# Editing an antibody Fv against an Amycolatopsis XRE-family regulator

The target is a transcriptional regulator with an XRE-family HTH domain from Amycolatopsis, possibly one domain of the protein: MHEATPELGAALRAARKNAHWGVRELARRVGVHPAVISSWELGHRTPKPLDVAGILGALGVVGEQRQWILRMALTADLDRSLPGG

Starting Fv, with each chain numbered sequentially: VH: DVQLQESGPSLVKPSQTLSLTCSVTGDSSNSLGWSWIRKFPGNRLEYMGYVYTDGKTNYNPSLKSRISITRDTSKNQYYLDLNSVTTEDTATYYCANFFLSYWGQGTLVTVSA VL: DIVLTQSPATLSVTPGNSVSLSCRASQSVSGFLHWYQQKSHESPRLLIKYASERASGIPSRFRGRGRGTRFRLSINSVETEDFGMYFCQQSYRTPWTFGGGTKLEIK

The two are predicted to dock like this:
């Protein structure tokens, strides 16, 4: 399913780069293959809200920024759960 | 919270480069990036583009060859350059955060011979 | 580009009454639609993000709904401070686009 938006993937990439983390380090911390991180950031796959929460926790993202990114993840997840979408 | 302020010339001649500065104050340590938006006479808003903290940009294709958005992290300032302007670029220019939840006051730029 | 069409262009209302503003997208934007208010000589203010979530500090009389291509912003019991321009904006596909606006004015 390809209902992931460039907005969510781009926000995750920006958050990672802002924390000065590489893809491999983040993948190790959250327990996924680095290709999965890259796929989420490029919008080829839509991460589940729990995956996004784990990423943000590992990166130390808090406050308003965290809430916005989580809302994006929730909105994208609802899109995936609907027929045709 | 963050505060944003646009600055730059209010009058630019056709064919010149429009250059604006966005000065950011407050807590910007977790910012994902910054956006530029303009409002034409007649209430039409156009999203111009953004720059992420890692330097990646996304520009409106209608502006692609003319627009550049850059930053100076040491000054906490973000810049818009729009090349080869015409009278059709007359607008109020706003800077905003990535999520468009904080906006600057806006600055009117008139392009006129 | 995804075109957002707002209607009506102008909406006249007596304070205390309720209104509903429409935003229609030329193709699905899922739930990635946001609403802004702009009063004269002010910058846009975010009202609703992701179709239905009020931004911080926005009164409960503002409510958004919709998904896909059809969205509405409701303002229950309009107050005099609510008059001005209202814009929808999509962040589903680049370039991000705005609607043409609805002017809410006193009747």
């Amino acid at each position: 399913m390809h209902e992931a938006t460039p907005e969510l993937g781009a926000a995750l990439r920006a958050a990672r780069k802002n924390a000065h983390w590489g893809v491999r380090e983040l993948a190790r911390r959250v327990g996924v293959h680095p290709a999965v991180i890259s796929s989420w950031e490029l919008g080829h796959r839509t991460p589940k809200p729990l995956d996004v929460a784990g990423i943000l926790g590992a990166l130390g993202v808090v406050g308003e920024q965290r809430q916005w990114i989580l809302r994006m993840a929730l909105t994208a997840d609802l899109d995936r759960s609907l027929p045709g979408g | 919270d963050v505060q944003l302020q646009e600055s730059g010339p209010s009058l630019v001649k056709p064919s010149q480069t429009l250059s604006l500065t966005c000065s950011v104050t407050g807590d910007s340590s977790n910012s994902l990036g910054w956006s530029w938006i303009r409002k034409f006479p007649g209430n039409r808003l156009e999203y111009m583009g953004y720059v992420y903290t890692d330097g990646k940009t996304n520009y409106n294709p209608s502006l692609k060859s003319r627009i550049s958005i850059t930053r100076d992290t040491s000054k906490n300032q973000y810049y818009l350059d729009l090349n080869s302007v015409t009278t059709e670029d007359t607008a109020t220019y706003y800077c905003a955060n990535f999520f468009l939840s904080y906006w600057g006051q806006g600055t009117l730029v008139t392009v006129s011979a | 580009d995804i075109v957002l069409t707002q209607s009506p262009a102008t909406l006249s209302v007596t304070p205390g009454n309720s209104v509903s503003l429409s935003c229609r997208a030329s193709q699905s934007v899922s739930g990635f639609l946001h609403w802004y208010q702009q009063k004269s000589h002010e910058s846009p203010r975010l009202l609703i993000k992701y179709a239905s979530e009020r931004a911080s500090g926005i009164p409960s009389r503002f409510r958004g709904r919709g998904r896909g291509t059809r969205f509405r912003l409701s303002i229950n019991s309009v107050e005099t401070e609510d008059f001005g321009m209202y814009f929808c904006q999509q962040s589903y596909r680049t370039p991000w686009t705005f609607g043409g606006g609805t002017k809410l004015e006193i009747k």

All structures and binding effects here are computed predictions, not measurements.

## Step 1: heavy Asn30Val, heavy Asp54Leu, light Tyr92Trp

Together these edits are predicted to impair binding. In heavy CDR-H1, Val30 lacks the backbone hydrogen bond Asn30 makes to target Gln65, and in CDR-H2, Leu54 gives up the salt bridge to target Arg13. Light Trp92, in CDR-L3, adds contact with target Ala4. The lost polar contacts may matter, but no edit can be blamed individually.

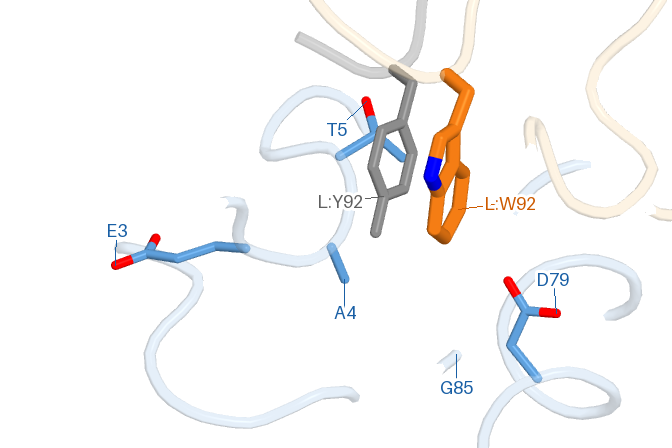
Light Tyr92Trp near target Ala4 and Thr5, with the old side chain gray, the new one orange and target residues blue. Throughout, dashed lines are the polar contacts of just the one model drawn; some don't hold up in repeat predictions, and the text doesn't count them.

## Step 2: heavy Phe99Ala

Computed binding goes down sharply. Heavy Phe99, in CDR-H3, rests against target Trp68 and Met72, and with alanine there the complex cannot be modelled reliably. A methyl group probably covers too little of this hydrophobic surface.

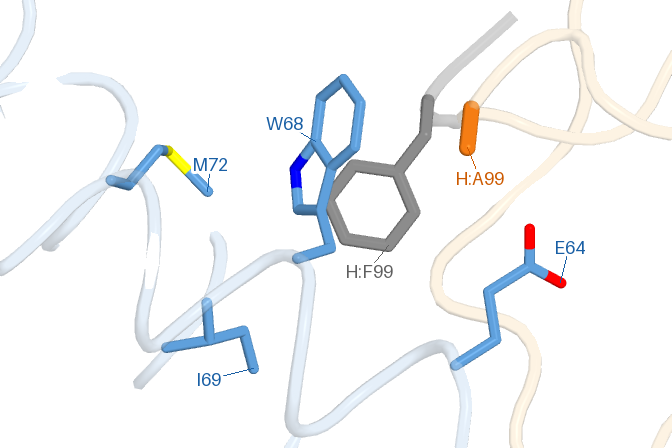
Heavy Phe99Ala with target Glu64, Trp68, Ile69 and Met72.

## Step 3: heavy Phe99Tyr

This variant ranks about level with the running best and is not kept. Heavy Tyr99 retains target Trp68 and trades Met72 for Glu64 and Gln65. Read with step 2, this suggests that the ring matters and a hydroxyl adds little.

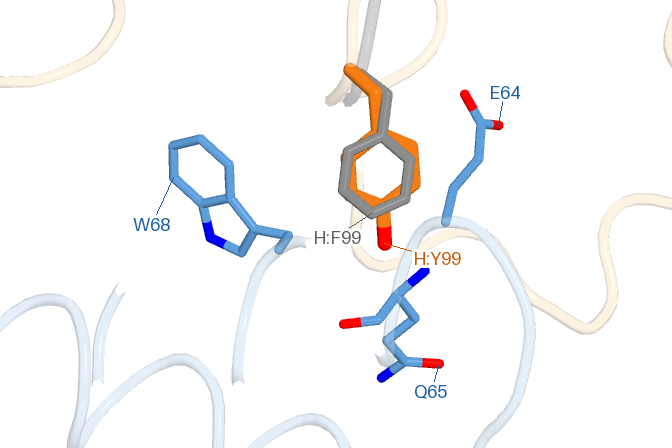
Heavy Phe99Tyr with target Glu64, Gln65 and Trp68, the old binder overlaid on the new pose.

## Step 4: light Phe32His

Predicted binding hardly changes, so the starting design stays. In CDR-L1, light Phe32 touches target Thr5, Thr75 and Ala76, whereas the smaller, more polar histidine keeps only Thr75. Heavy Tyr50 gains a hydrogen bond to target Glu7 while heavy Tyr102 loses one to Glu64, so the changes may cancel.

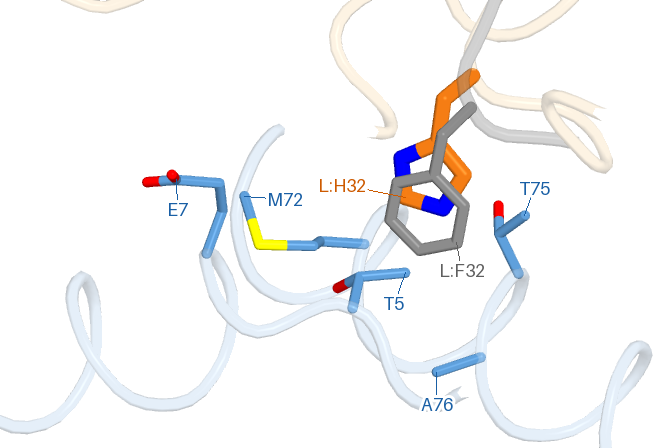
Light Phe32His with target Thr5, Thr75 and Ala76.

## Step 5: light Ser30Gly

The glycine variant is predicted to bind more tightly and becomes the running best. Light Ser30, in CDR-L1, hydrogen-bonds to target Asp79, which glycine only grazes. The contacts do not explain the gain, though added loop flexibility is one possibility.

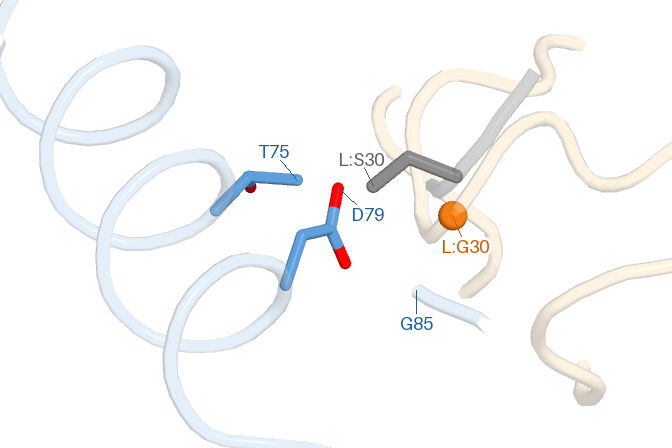
Light Ser30Gly with target Thr75, Asp79 and Gly85.

## Step 6: light Tyr92Arg

Computed binding goes up, and the edit is carried forward. In the running best, light Tyr92 merely brushes target His2. Arginine lies against target Thr75 and forms a salt bridge with Asp79, so a long, positive side chain appears to suit this acidic spot.

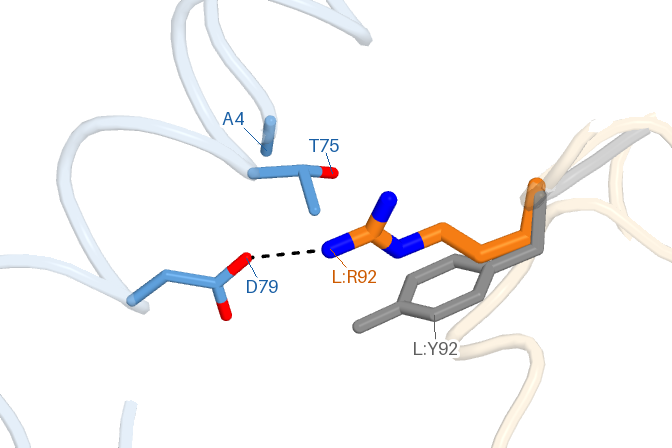
Light Tyr92Arg with target Thr75 and Asp79, the old binder overlaid on the new pose.

## Step 7: heavy Asp54Thr

This design outperforms the running best in silico and replaces it. Heavy Asp54 pairs with target Arg13 and touches Lys17, while threonine sits against Arg13 and Ala14. Heavy Tyr50 and Tyr52 both gain hydrogen bonds to target Glu7, which may outweigh the lost salt bridge. That bridge is evidently dispensable, so its loss alone is unlikely to explain step 1.

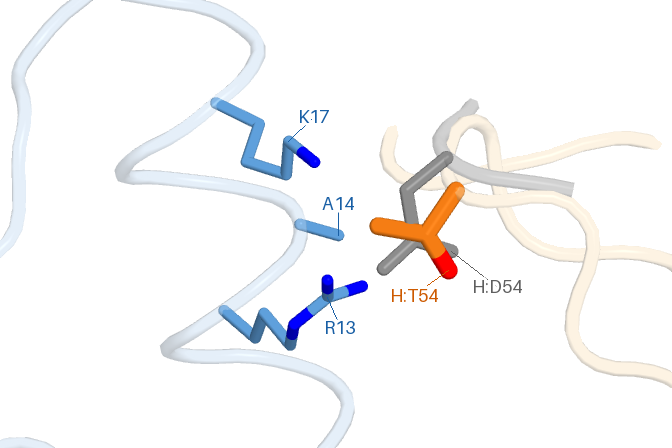
Heavy Asp54Thr with target Arg13, Ala14 and Lys17.

## Step 8: light Phe32Glu, Lys49Leu and Tyr50Asp

The trio ranks far lower, and no dependable complex emerges. Beforehand, light Phe32 and CDR-L2 Tyr50 together cover target Gln67, Trp68, Arg71, Met72 and Thr75, and light framework Lys49 hydrogen-bonds to Gln67. Replacing two rings with carboxylates plausibly strips the cover from a partly hydrophobic helix face, though the three effects cannot be separated.

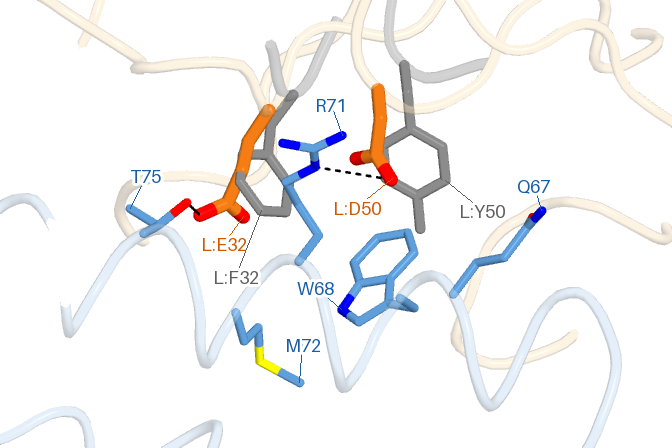
Light Phe32Glu and Tyr50Asp with target Gln67, Trp68, Arg71, Met72 and Thr75.

## Step 9: light Arg92Tyr

Restoring tyrosine is predicted to impair binding greatly. Light Tyr92 touches target Arg71 but cannot replace the salt bridge to Asp79, and light Lys49 and Glu53 lose their hydrogen bonds to target Gln67. As in step 6, arginine is favored, perhaps because it steadies the light chain's placement.

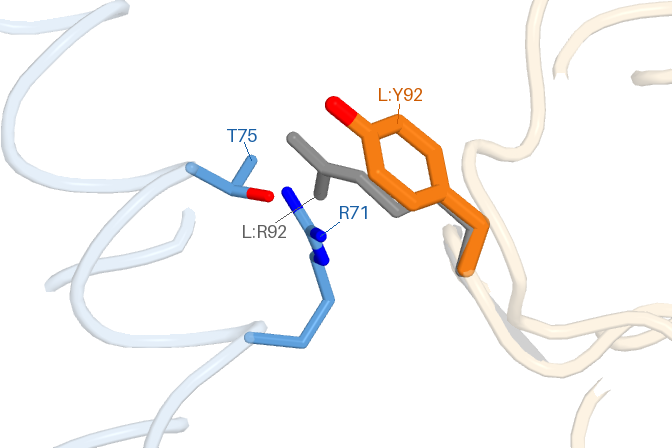
Light Arg92Tyr with target Arg71 and Thr75, the old binder overlaid on the new pose.

## Step 10: heavy Asn97Leu, heavy Ser101Arg, light Lys49His

The combination underperforms in silico. In CDR-H3, heavy Arg101 turns serine's hydrogen bond to target Glu64 into a salt bridge and touches Trp68, while Leu97 loses asparagine's marginal contact with Glu64. Light His49 exchanges the bond to target Gln67 for contact with Trp68. The Fv also repositions and loses bonds to target Glu7 and Asn18, which may cost more than the new bridge provides.

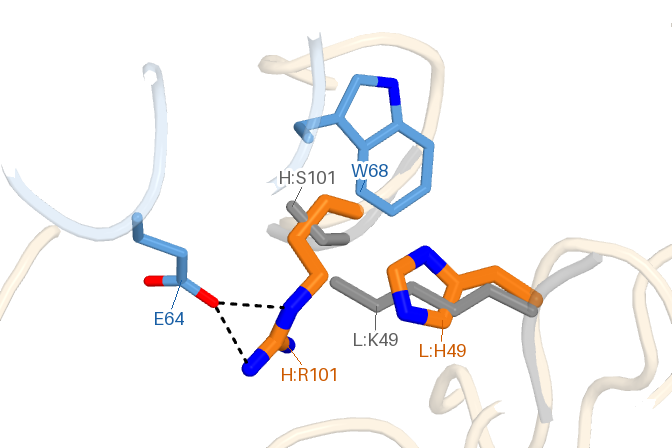
Heavy Ser101Arg and light Lys49His with target Glu64 and Trp68, the old binder overlaid on the new pose.

## Step 11: light Tyr50Arg

The variant is predicted to bind much more weakly. Light Tyr50 spans target Gln67, Trp68 and Arg71. Arginine gains a salt bridge to target Glu64 but leaves Trp68 and brings positive charge close to Arg71. Lost aromatic packing and charge repulsion are both likely contributors.

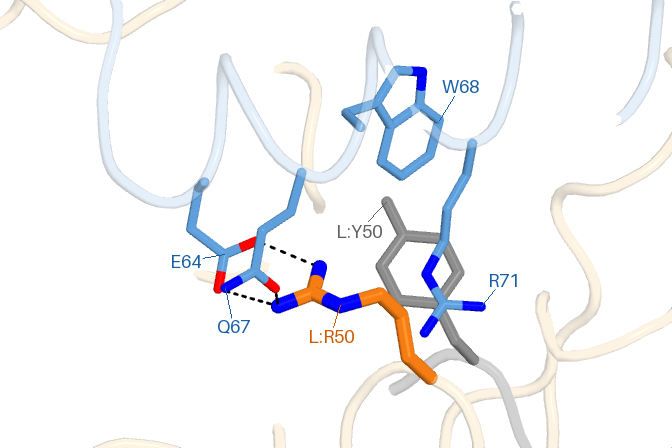
Light Tyr50Arg with target Glu64, Gln67, Trp68 and Arg71.

## Step 12: heavy Phe98Trp, heavy Ser101His, light Arg93Val

These edits are predicted to improve binding, and all three enter the running best. In CDR-H3, heavy Phe98 touches only target Trp68, whereas the larger indole also reaches Ile69 and Met72 and hydrogen-bonds to Gln65. Heavy His101 preserves the bond to target Glu64. Light Val93, in CDR-L3, gives up arginine's bond to target His2. The wider tryptophan contact is a plausible benefit, but this step does not isolate it.

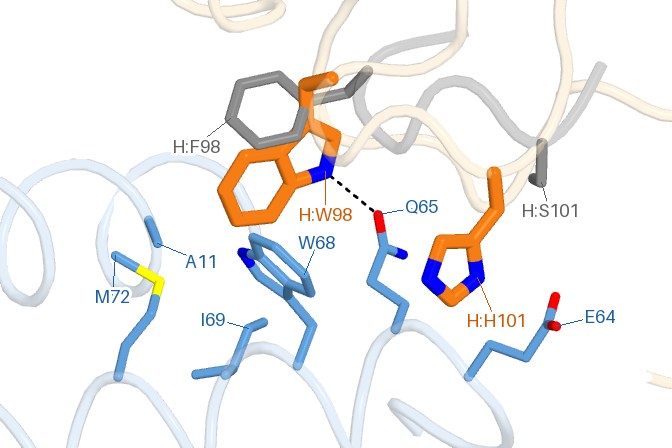
Heavy Phe98Trp and Ser101His with target Glu64, Gln65, Trp68, Ile69 and Met72.

## Step 13: heavy His101Ser

With serine back, the design ranks lower. Both residues hydrogen-bond to target Glu64, but with serine the Fv sits differently, losing bonds from heavy Ser31 to target Asn18 and from heavy Tyr52 to Glu7 despite new light-chain contacts. Histidine therefore contributes in this background, possibly by holding the heavy chain in position.

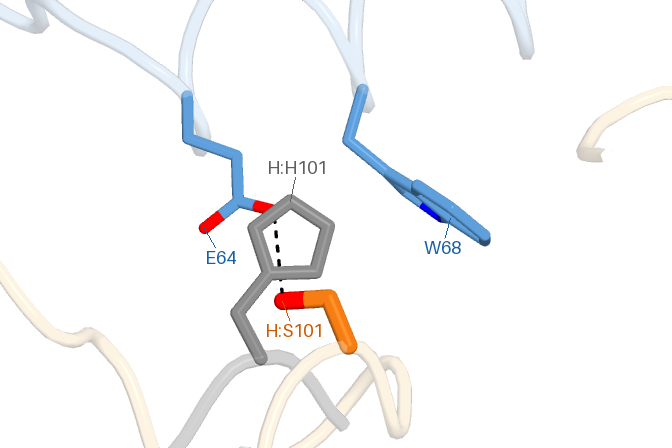
Heavy His101Ser with target Glu64 and Trp68.

## Step 14: heavy Tyr102Trp

Computed binding is essentially unchanged, and the edit is not adopted. Heavy Tyr102, in CDR-H3, lies against target Glu64 and hydrogen-bonds to it, while tryptophan scarcely reaches it. That bond seems expendable, perhaps because heavy His101 and light Lys49 also engage Glu64.

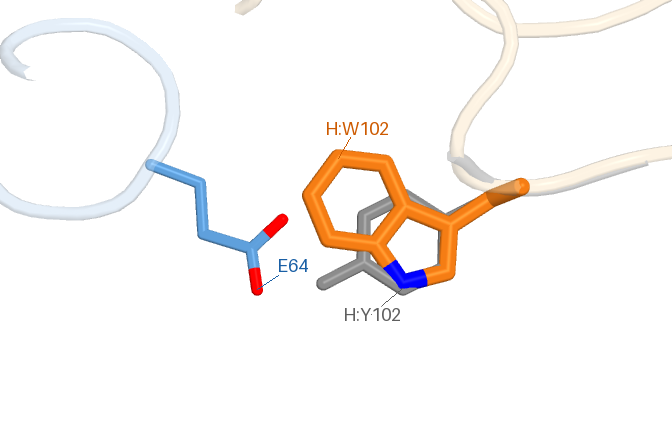
Heavy Tyr102Trp with target Glu64.

## Step 15: light Trp96Phe

Phenylalanine is predicted to impair binding. Light Trp96, in CDR-L3, rests against target Trp68 in the running best, but the smaller ring contacts Glu7 instead. Light Lys49 also loses its salt bridge to target Glu64. The larger indole may be needed to reach Trp68.

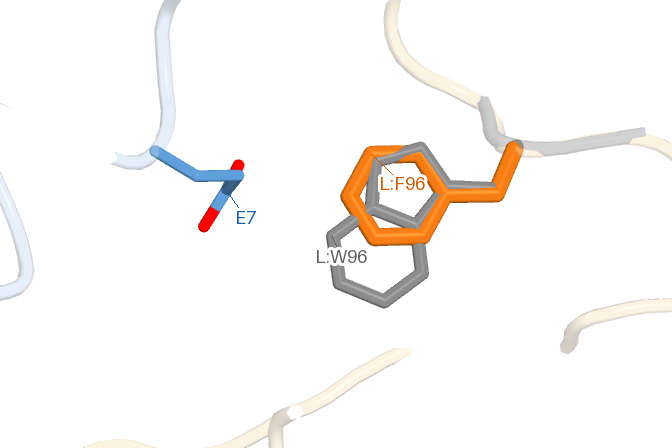
Light Trp96Phe with target Glu7, the old binder overlaid on the new pose.

## Step 16: heavy Thr53Ser, Phe99Leu and Tyr102Trp

This design underperforms the running best in silico. Heavy Ser53, in CDR-H2, keeps the hydrogen bond to target Asn18, and heavy Leu99 touches Glu64, Gln65 and Trp68 just as phenylalanine does. Heavy Trp102 loses hold of Glu64, and heavy Trp98 loses target Ile69. Since Tyr102Trp alone is neutral, suspicion falls on the other two edits or on the combination.

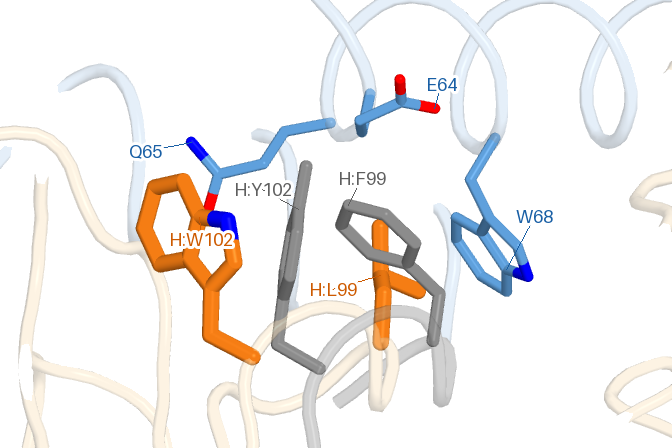
Heavy Phe99Leu and Tyr102Trp with target Glu64, Gln65 and Trp68.

## The overall best design

The step 12 design is the overall best and is predicted to bind much more tightly than the start, with a confidently modelled interface. It carries heavy Asp54Thr, Phe98Trp and Ser101His, and light Ser30Gly, Tyr92Arg and Arg93Val.

Final sequence: VH: DVQLQESGPSLVKPSQTLSLTCSVTGDSSNSLGWSWIRKFPGNRLEYMGYVYTTGKTNYNPSLKSRISITRDTSKNQYYLDLNSVTTEDTATYYCANWFLHYWGQGTLVTVSA VL: DIVLTQSPATLSVTPGNSVSLSCRASQSVGGFLHWYQQKSHESPRLLIKYASERASGIPSRFRGRGRGTRFRLSINSVETEDFGMYFCQQSRVTPWTFGGGTKLEIK

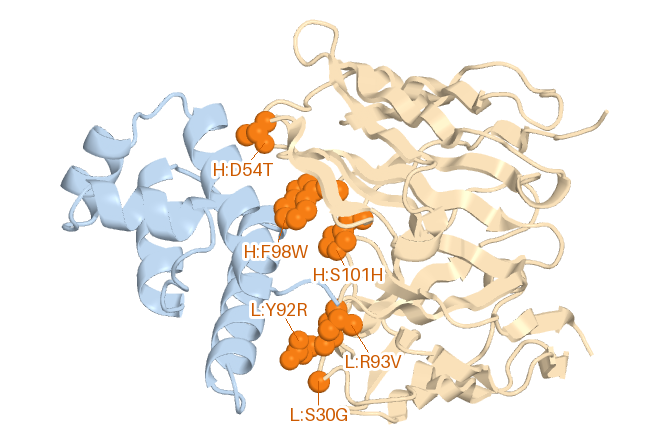
The final complex, with the target pale blue, the binder pale orange and side chains that differ from the start as orange spheres.

## What this target wants from a binder

The predictions favor aromatic cover around target Trp68, supplied by heavy Trp98 and Phe99 and light Tyr50 and Trp96. Heavy position 99 accepts either phenylalanine or tyrosine.

Around that core, they favor arginine at light 92 for target Asp79, histidine at heavy 101 by target Glu64, and glycine at light 30. Along the target helix from Glu7 to Asn18, threonine is preferred to aspartate at heavy 54, and heavy Tyr50, Tyr52 and Asn58 hydrogen-bond to Glu7. Heavy 102 and light 32 each tolerate the alternative ring tested.

The predictions disfavor shrinking heavy 99 to alanine or light 96 to phenylalanine, placing arginine at light 50 beside target Arg71, and replacing the light 32 and 50 rings with acids, tested only alongside light Lys49Leu. A new salt bridge is no guarantee of better computed binding when it comes with lost packing or hydrogen bonds.